The target was a ChrR-like cupin domain-containing protein from bacteria, and the sequence shown may be one domain of a longer chain. Cupins are built around a small barrel of β-strands. The binder was a minibinder of 87 residues, and its starting sequence follows the target's.

Target sequence: MSWHKISYNGETGQGSYILKMEPGAKSLPHKHISYEEFLMLDGELIDPDNKVFKKGDFITFEPGSSHSSYTKTGCLLLVFQRARNEPLEK
Starting binder sequence: MKRRVYRLEENPEEVDKKLFKKLIQAMSIAEKDPDFKEVAEEILEEFRKLSSPEKRKKFKKMLIDNMSKIYKKAFEEDKEEVEDIFV

Co-folded model of the target and the binder:
Amino acid sequence: MSWHKISYNGETGQGSYILKMEPGAKSLPHKHISYEEFLMLDGELIDPDNKVFKKGDFITFEPGSSHSSYTKTGCLLLVFQRARNEPLEK
Amino acid sequence: MKRRVYRLEENPEEVDKKLFKKLIQAMSIAEKDPDFKEVAEEILEEFRKLSSPEKRKKFKKMLIDNMSKIYKKAFEEDKEEVEDIFV
């Protein structure tokens, strides 16, 4: 994965950035410590329940929620998060 | 699952206003140009004047397509590998 930071506090993980995921990339299981929101700018992202997020979709995650995601096509996201997400090692 | 999905083509005006405020905020921060802030506010005001759902949908699509093109070019010029980001 690669990113372009718009504004990002490395101490808290608060900020915004553009994230590029290559075709076949995965975001491993993680917990949202605070609010995370993203806008699909290009491509598709797939949640564990096979929900497909498409270009133009805006998605919000509440604190305490957890998931994983992956992309078949690759994708480009505009991300807003208020805290660093916590990886789940299970 | 504590997530909400707002679709480009079916969102109520309320949701579109929230989305555009975040888009304007992201653009303003990225540009860091006072004149860009004024242009961004003009874009938001023009959106508020659109009374037709079809016109609003076309406006949203145009903005998202343009943002996608702009950030794809920015990636080619200024990107970093990242491992510790989860979405």

The site on the target was made mostly of strands. It combined greasy and aromatic side chains, such as Ile18, Leu39, Leu41, Phe53 and Phe58, with acidic ones (Asp42, Asp47, Asp57) and basic ones (Lys5, Lys51, Lys55). Each design below was compared with the template, the best design so far, and replaced it only if it ranked higher, meaning that it was predicted to bind better. The structures and the rankings alike are computed estimates, which only experiments could confirm.

The first design carried three substitutions in the binder: Arg7 to Lys and Leu8 to Gln in a loop near the start of the chain, and Lys72 to Glu on helix 3. It ranked lower, so the template stayed. Arg7 had paired with the target's Asp57, whereas Lys7 made only a backbone hydrogen bond with Thr60. Leu8 had little contact before or after. Lys72 had paired with the target's Asp42; Glu72, its charge reversed, turned to the target's Lys20 instead. Losing two pairings with acidic residues may have hurt, but the substitutions cannot be separated.

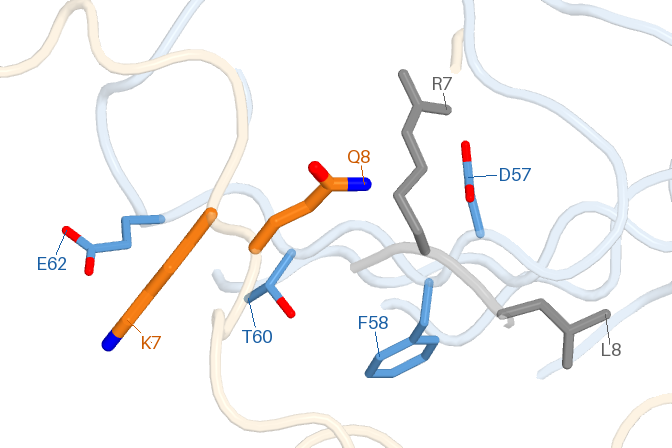
Binder substitutions Arg7 to Lys and Leu8 to Gln near target residues Asp57, Phe58, Thr60 and Glu62, with the old side chains gray, the new ones orange, the target's residues blue, and the old binder laid onto the new pose. Dashes in these pictures mark polar contacts in a single prediction; the discussion ignores those that don't recur across predictions.

Next came Lys2 to Arg in the N-terminal loop, Ala30 to Val on helix 1 and Tyr71 to Arg on helix 3. This design ranked far lower and was dropped. In the template, Lys2 bonded through its backbone to the target's Glu62, Ala30 had no steady contact, and Tyr71 lay against Ile6, Ile18 and Leu41. The model found no dependable placement for the new binder, so its contacts cannot be read. A charged Arg71 would probably suit that greasy patch poorly, though the blame remains shared.

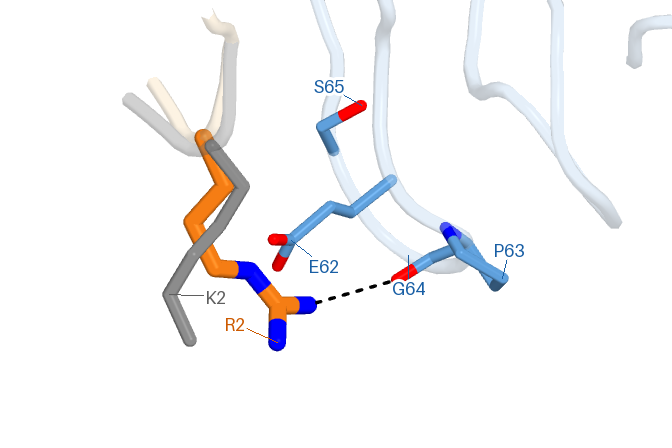
Binder substitution Lys2 to Arg near target residues Glu62, Pro63, Gly64 and Ser65.

Another design combined Tyr6 to Lys on strand 1, Leu19 to Phe on helix 1 and Glu80 to Ala in the C-terminal loop. It ranked far lower, leaving the template unchanged. Tyr6 had paired backbone to backbone with the target's Phe58 and rested on Phe58 and Thr60; Leu19 also touched Phe58; Glu80 formed a salt bridge with Lys5. Here too the predicted placement was unreliable. Ala80 cannot pair with Lys5, which may have contributed, but no single change can be held responsible.

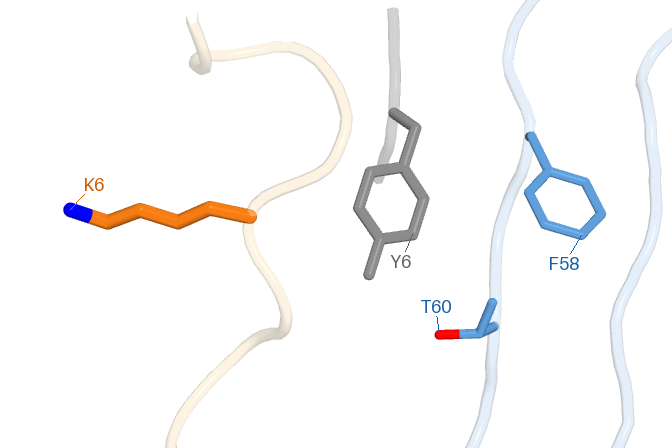
Binder substitution Tyr6 to Lys near target residues Phe58 and Thr60, with the variant laid onto the earlier design's pose.

Val5 to Gly, on strand 1, was tried alone. The design ranked lower, and Val5 was kept. Val5 had nestled against the target's Phe53, Asp57 and Ile59. Gly5 made only marginal contact, and the whole pose shifted: Tyr6 moved onto Lys51, Phe53 and Ile59, while Lys2 lost its backbone bond with Glu62. The likely reason is that glycine has no side chain to fill the greasy spot that valine had covered.

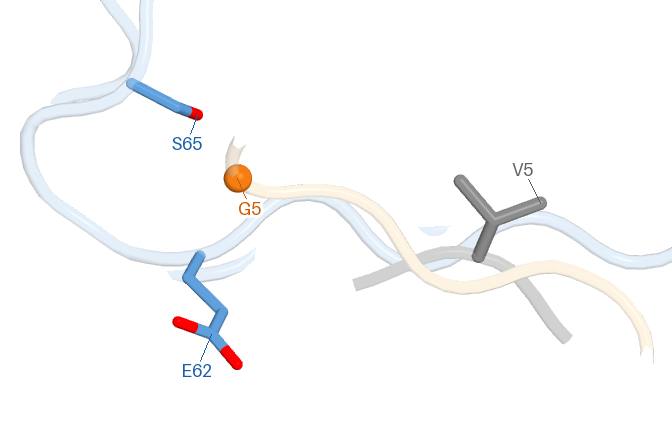
Binder substitution Val5 to Gly near target residues Glu62 and Ser65, with the old binder laid onto the new pose.

On helix 1, Leu19 to Val was the sole substitution in the following design. It ranked about level with the template, which was not replaced. Both side chains lay against the target's Phe58, although nearby Lys22 lost its contact with that residue and Tyr71 its contact with Ile6. Valine is smaller than leucine but equally greasy, which may be why little changed.

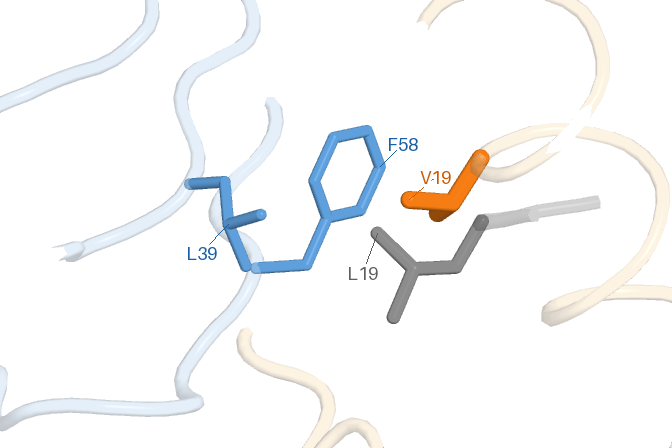
Binder substitution Leu19 to Val near target residues Leu39 and Phe58.

Phe86 to Tyr, close to the C-terminus, was also tested by itself. Its ranking was essentially unchanged, and the template kept Phe86. Either ring rested on the target's His30 and Pro87, and the residue's backbone still bonded to Asn85. The added hydroxyl made no new contact in the model, consistent with the near tie.

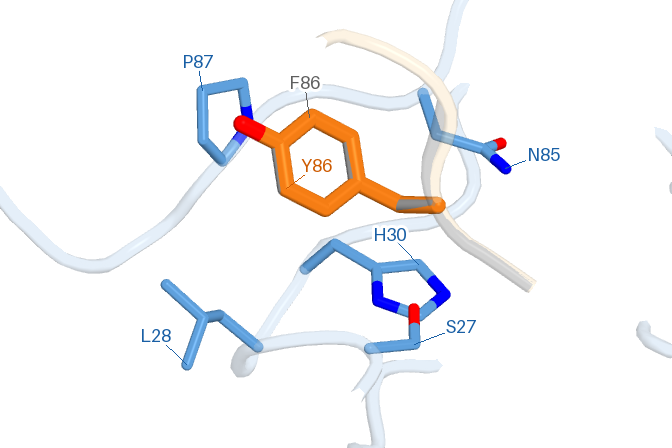
Binder substitution Phe86 to Tyr near target residues Ser27, Leu28, His30, Asn85 and Pro87.

Leu19 to Phe on helix 1 was then joined by Ser68 to Asp and Phe75 to Tyr on helix 3. The design ranked lower and was not adopted. Phe19 reached the target's Leu39 as well as Phe58. Ser68 had bonded to the backbone of Leu41, a contact that Asp68 gave up for a salt bridge with Lys55. Phe75 had filled a pocket lined by Ser2, Trp3, His4, Ile18, Lys20 and Leu76; Tyr75 gained a hydrogen bond to Ser2 but lost His4 and Leu76. The new polar contacts apparently did not repay the losses, but which substitution mattered most is unknown.

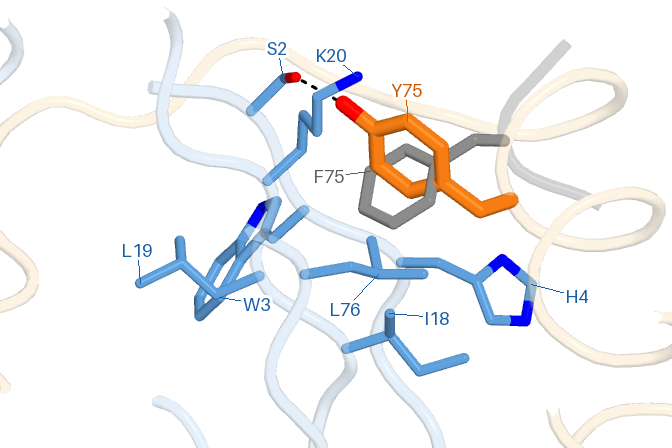
Binder substitution Phe75 to Tyr near target residues Ser2, Trp3, His4, Ile18, Leu19, Lys20 and Leu76.

The next trio was Leu8 to Phe in the early loop, Met67 to Arg on helix 3 and Ile85 to Met near the C-terminus. It ranked far lower, and the template stood. Leu8 and Met67 had made only slight contact with the target, while Ile85 was lodged among Trp3, Tyr17 and Leu19. With no trustworthy placement for the variant, the contacts do not show which change did the harm.

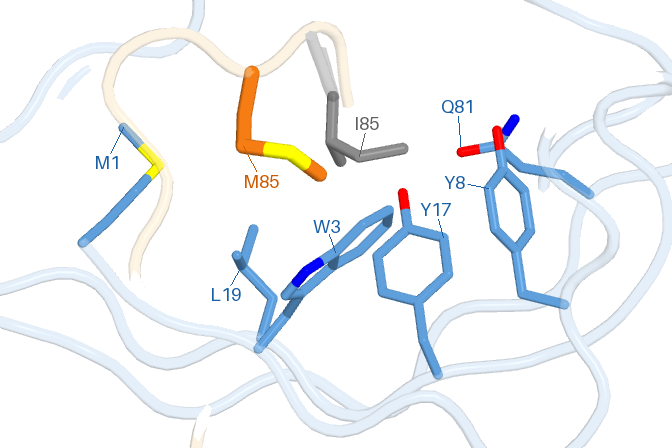
Binder substitution Ile85 to Met near target residues Met1, Trp3, Tyr8, Tyr17, Leu19 and Gln81.

Ala30 to Ser, on helix 1, was a single substitution. The design ranked higher and became the new template. Ala30 had no steady contact with the target, whereas Ser30 touched Ser7 and Gly15 and formed a hydrogen bond to Ser16. A small polar side chain probably suited this polar patch, and the gain came despite lost contacts at Lys2 and Ser68.

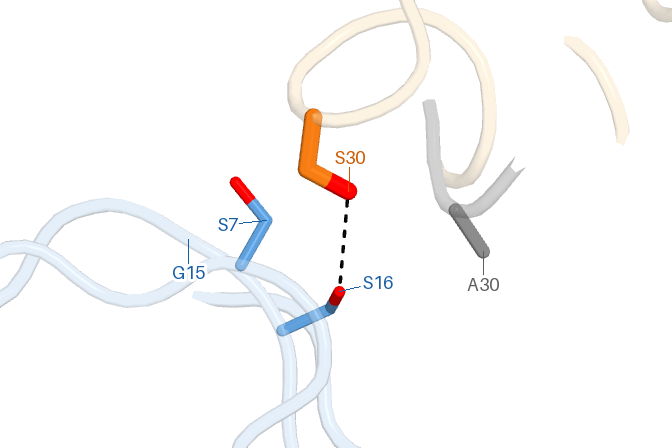
Binder substitution Ala30 to Ser near target residues Ser7, Gly15 and Ser16, with the old binder laid onto the new pose.

With Ser30 in place, Arg4 to Lys was tried on strand 1. It ranked lower, and Arg4 stayed. Both residues made the same backbone pairing with the target's Thr60. The only recorded loss was distant, between Ser30 and Gly15, so the contacts offer no clear explanation.

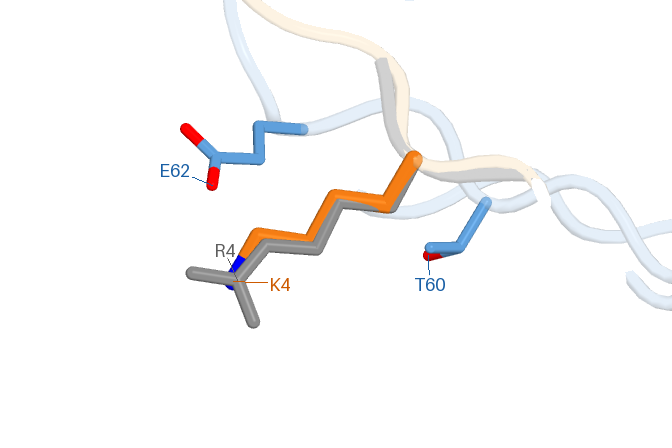
Binder substitution Arg4 to Lys near target residues Thr60 and Glu62.

Tyr6 to Met on strand 1, Arg7 to His in the adjoining loop and Tyr71 to Ile on helix 3 arrived together. The design ranked far lower and was set aside. Met6 kept the backbone pairing and contact with Phe58. His7 replaced Arg7's salt bridge to Asp57 with a hydrogen bond and lost the bond to the backbone of Val52. Ile71 still touched Ile18 and Leu41 but no longer Ile6 or Leu78. Smaller side chains at 7 and 71 may have reached less of the target, though the effects cannot be divided.

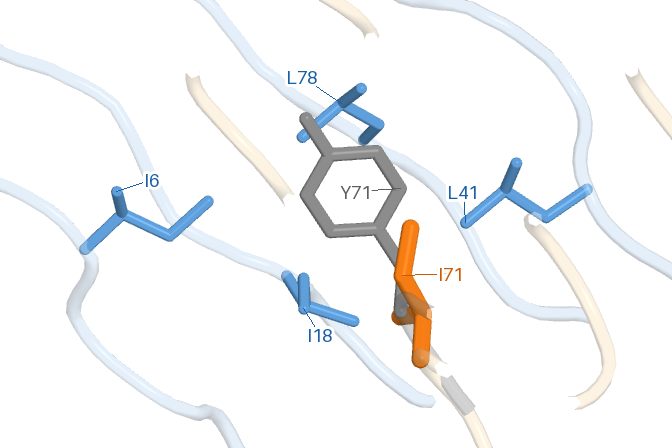
Binder substitution Tyr71 to Ile near target residues Ile6, Ile18, Leu41 and Leu78.

Ile64 to Tyr, on helix 3, was examined alone. It ranked far lower, so Ile64 was retained. Ile64 had sat against the target's Leu39, Lys55 and Gly56. Tyr64 kept Leu39 and Gly56 and added a hydrogen bond to Gly56's backbone, but lost Lys55, and contacts from helix 1 to Phe58 and Phe80 disappeared. The bulkier ring may have disturbed the fit of the neighboring helix.

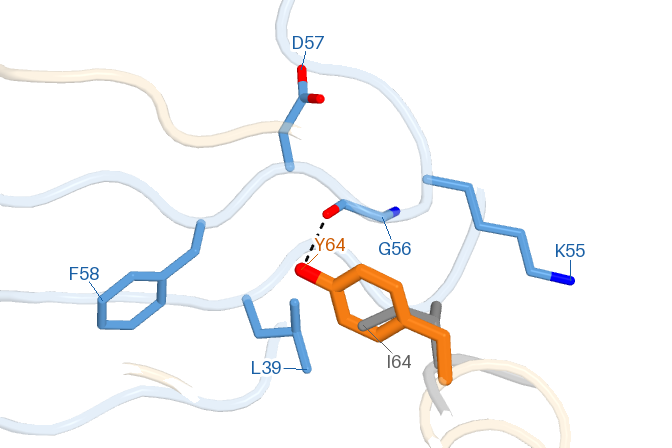
Binder substitution Ile64 to Tyr near target residues Leu39, Lys55, Gly56, Asp57 and Phe58.

Arg7 to Lys returned, this time alone. It ranked lower, and the template kept Arg7. Lys7 preserved the salt bridge with the target's Asp57 but not the side chain's hydrogen bond to the backbone of Val52. Lysine has fewer hydrogen-bonding groups than arginine, a plausible reason for the loss.

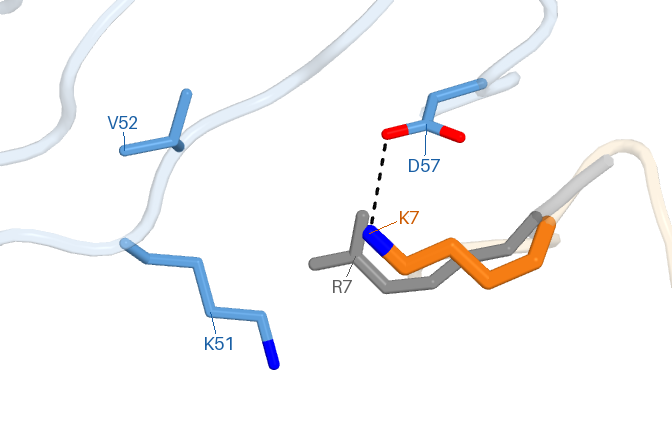
Binder substitution Arg7 to Lys near target residues Lys51, Val52 and Asp57.

The same Arg7 to Lys was next combined with Glu45 to Asn on helix 2 and Phe86 to Tyr near the C-terminus. This design ranked higher and became the template. Lys7 now held both Asp57 and the backbone of Val52, and Leu8 gained a backbone hydrogen bond to Asp57. Tyr86 kept the contacts of Phe86, while residue 45 touched nothing on the target before or after. Since Arg7 to Lys had ranked lower alone, the gain seems to depend on the combination or on Asn45, which was never tested separately.

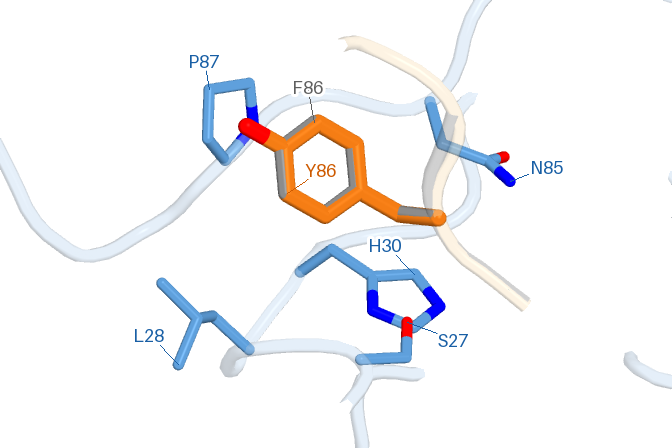
Binder substitution Phe86 to Tyr near target residues Ser27, Leu28, His30, Asn85 and Pro87.

Asp16 to Leu, on helix 1, followed on this updated template. It ranked far lower and was rejected. Neither residue touched the target, yet contacts along the helix were rearranged: Leu19 and Leu23 left Phe58, Met27 left Phe80, and Val15 and Lys18 moved onto Phe58. Replacing a charged residue with a greasy one may have altered how the helix settled.

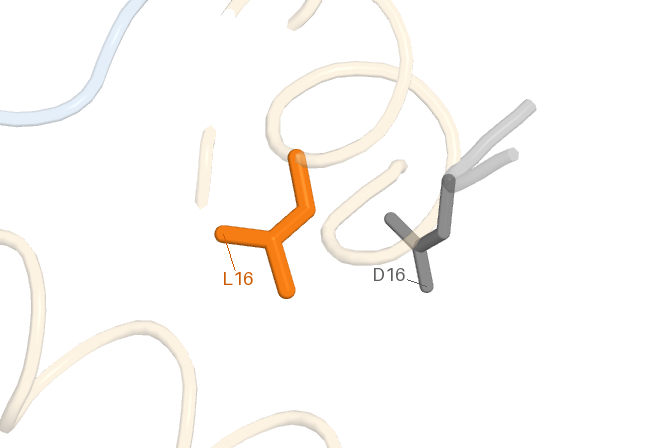
Binder substitution Asp16 to Leu on helix 1, with the old binder laid onto the new pose and no target residue close enough to be drawn.

Met1 to Ser, at the very start of the chain, was likewise made away from the interface. The design ranked lower, and Met1 remained. Neither side chain had a steady contact, but Lys7 lost its bond to Val52's backbone and Leu8 its bond to Asp57. Why a change at the terminus should do this is not evident from the contacts.

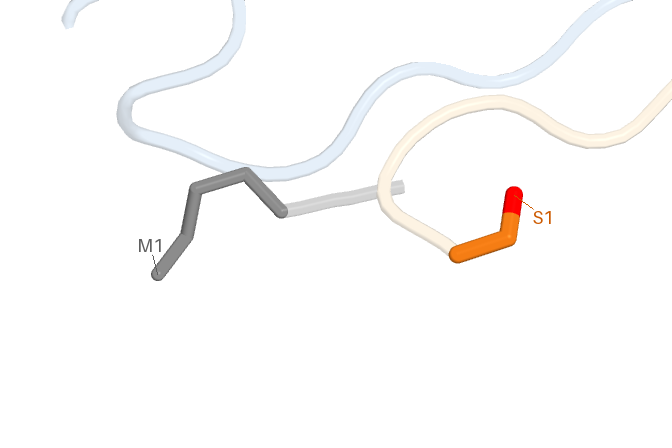
Binder substitution Met1 to Ser at the N-terminus, with the old binder laid onto the new pose and no target residue close enough to be drawn.

The best design overall was therefore the template carrying Arg7 to Lys, Ala30 to Ser, Glu45 to Asn and Phe86 to Tyr. It ranked far higher than the starting design.

Final binder sequence: MKRRVYKLEENPEEVDKKLFKKLIQAMSISEKDPDFKEVAEEILNEFRKLSSPEKRKKFKKMLIDNMSKIYKKAFEEDKEEVEDIYV

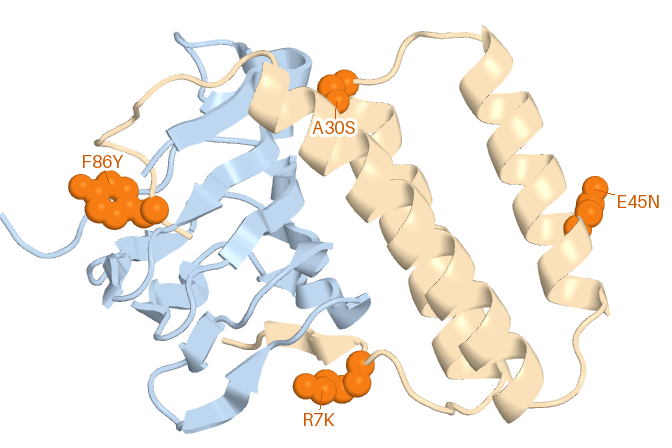
The whole final complex, with the target pale blue, the binder pale orange, and the side chains at 7, 30, 45 and 86 that differ from the start shown as orange spheres.

For this target, the predictions favor a binder whose first strand pairs with the backbone of Phe58 and Thr60, with a greasy side chain at position 5 rather than glycine. Position 7 calls for a basic side chain facing Asp57: arginine ranked above lysine when only that residue changed, but lysine served in the best combination. Position 19 tolerated valine in place of leucine, and position 30 favored a small polar serine beside Ser16. On helix 3, position 64 favored isoleucine over tyrosine. Tyr71, Lys72 and Phe75 appear well matched to a greasy patch, to Asp42 and to a mostly greasy pocket respectively, though their replacements were tried only in groups. Position 86 accepted either aromatic ring against His30 and Pro87. The predictions advise against trimming side chains that fill greasy spots, forcing bulk in at position 64, or assuming that residues without target contacts, such as Met1 and Asp16, can be changed freely.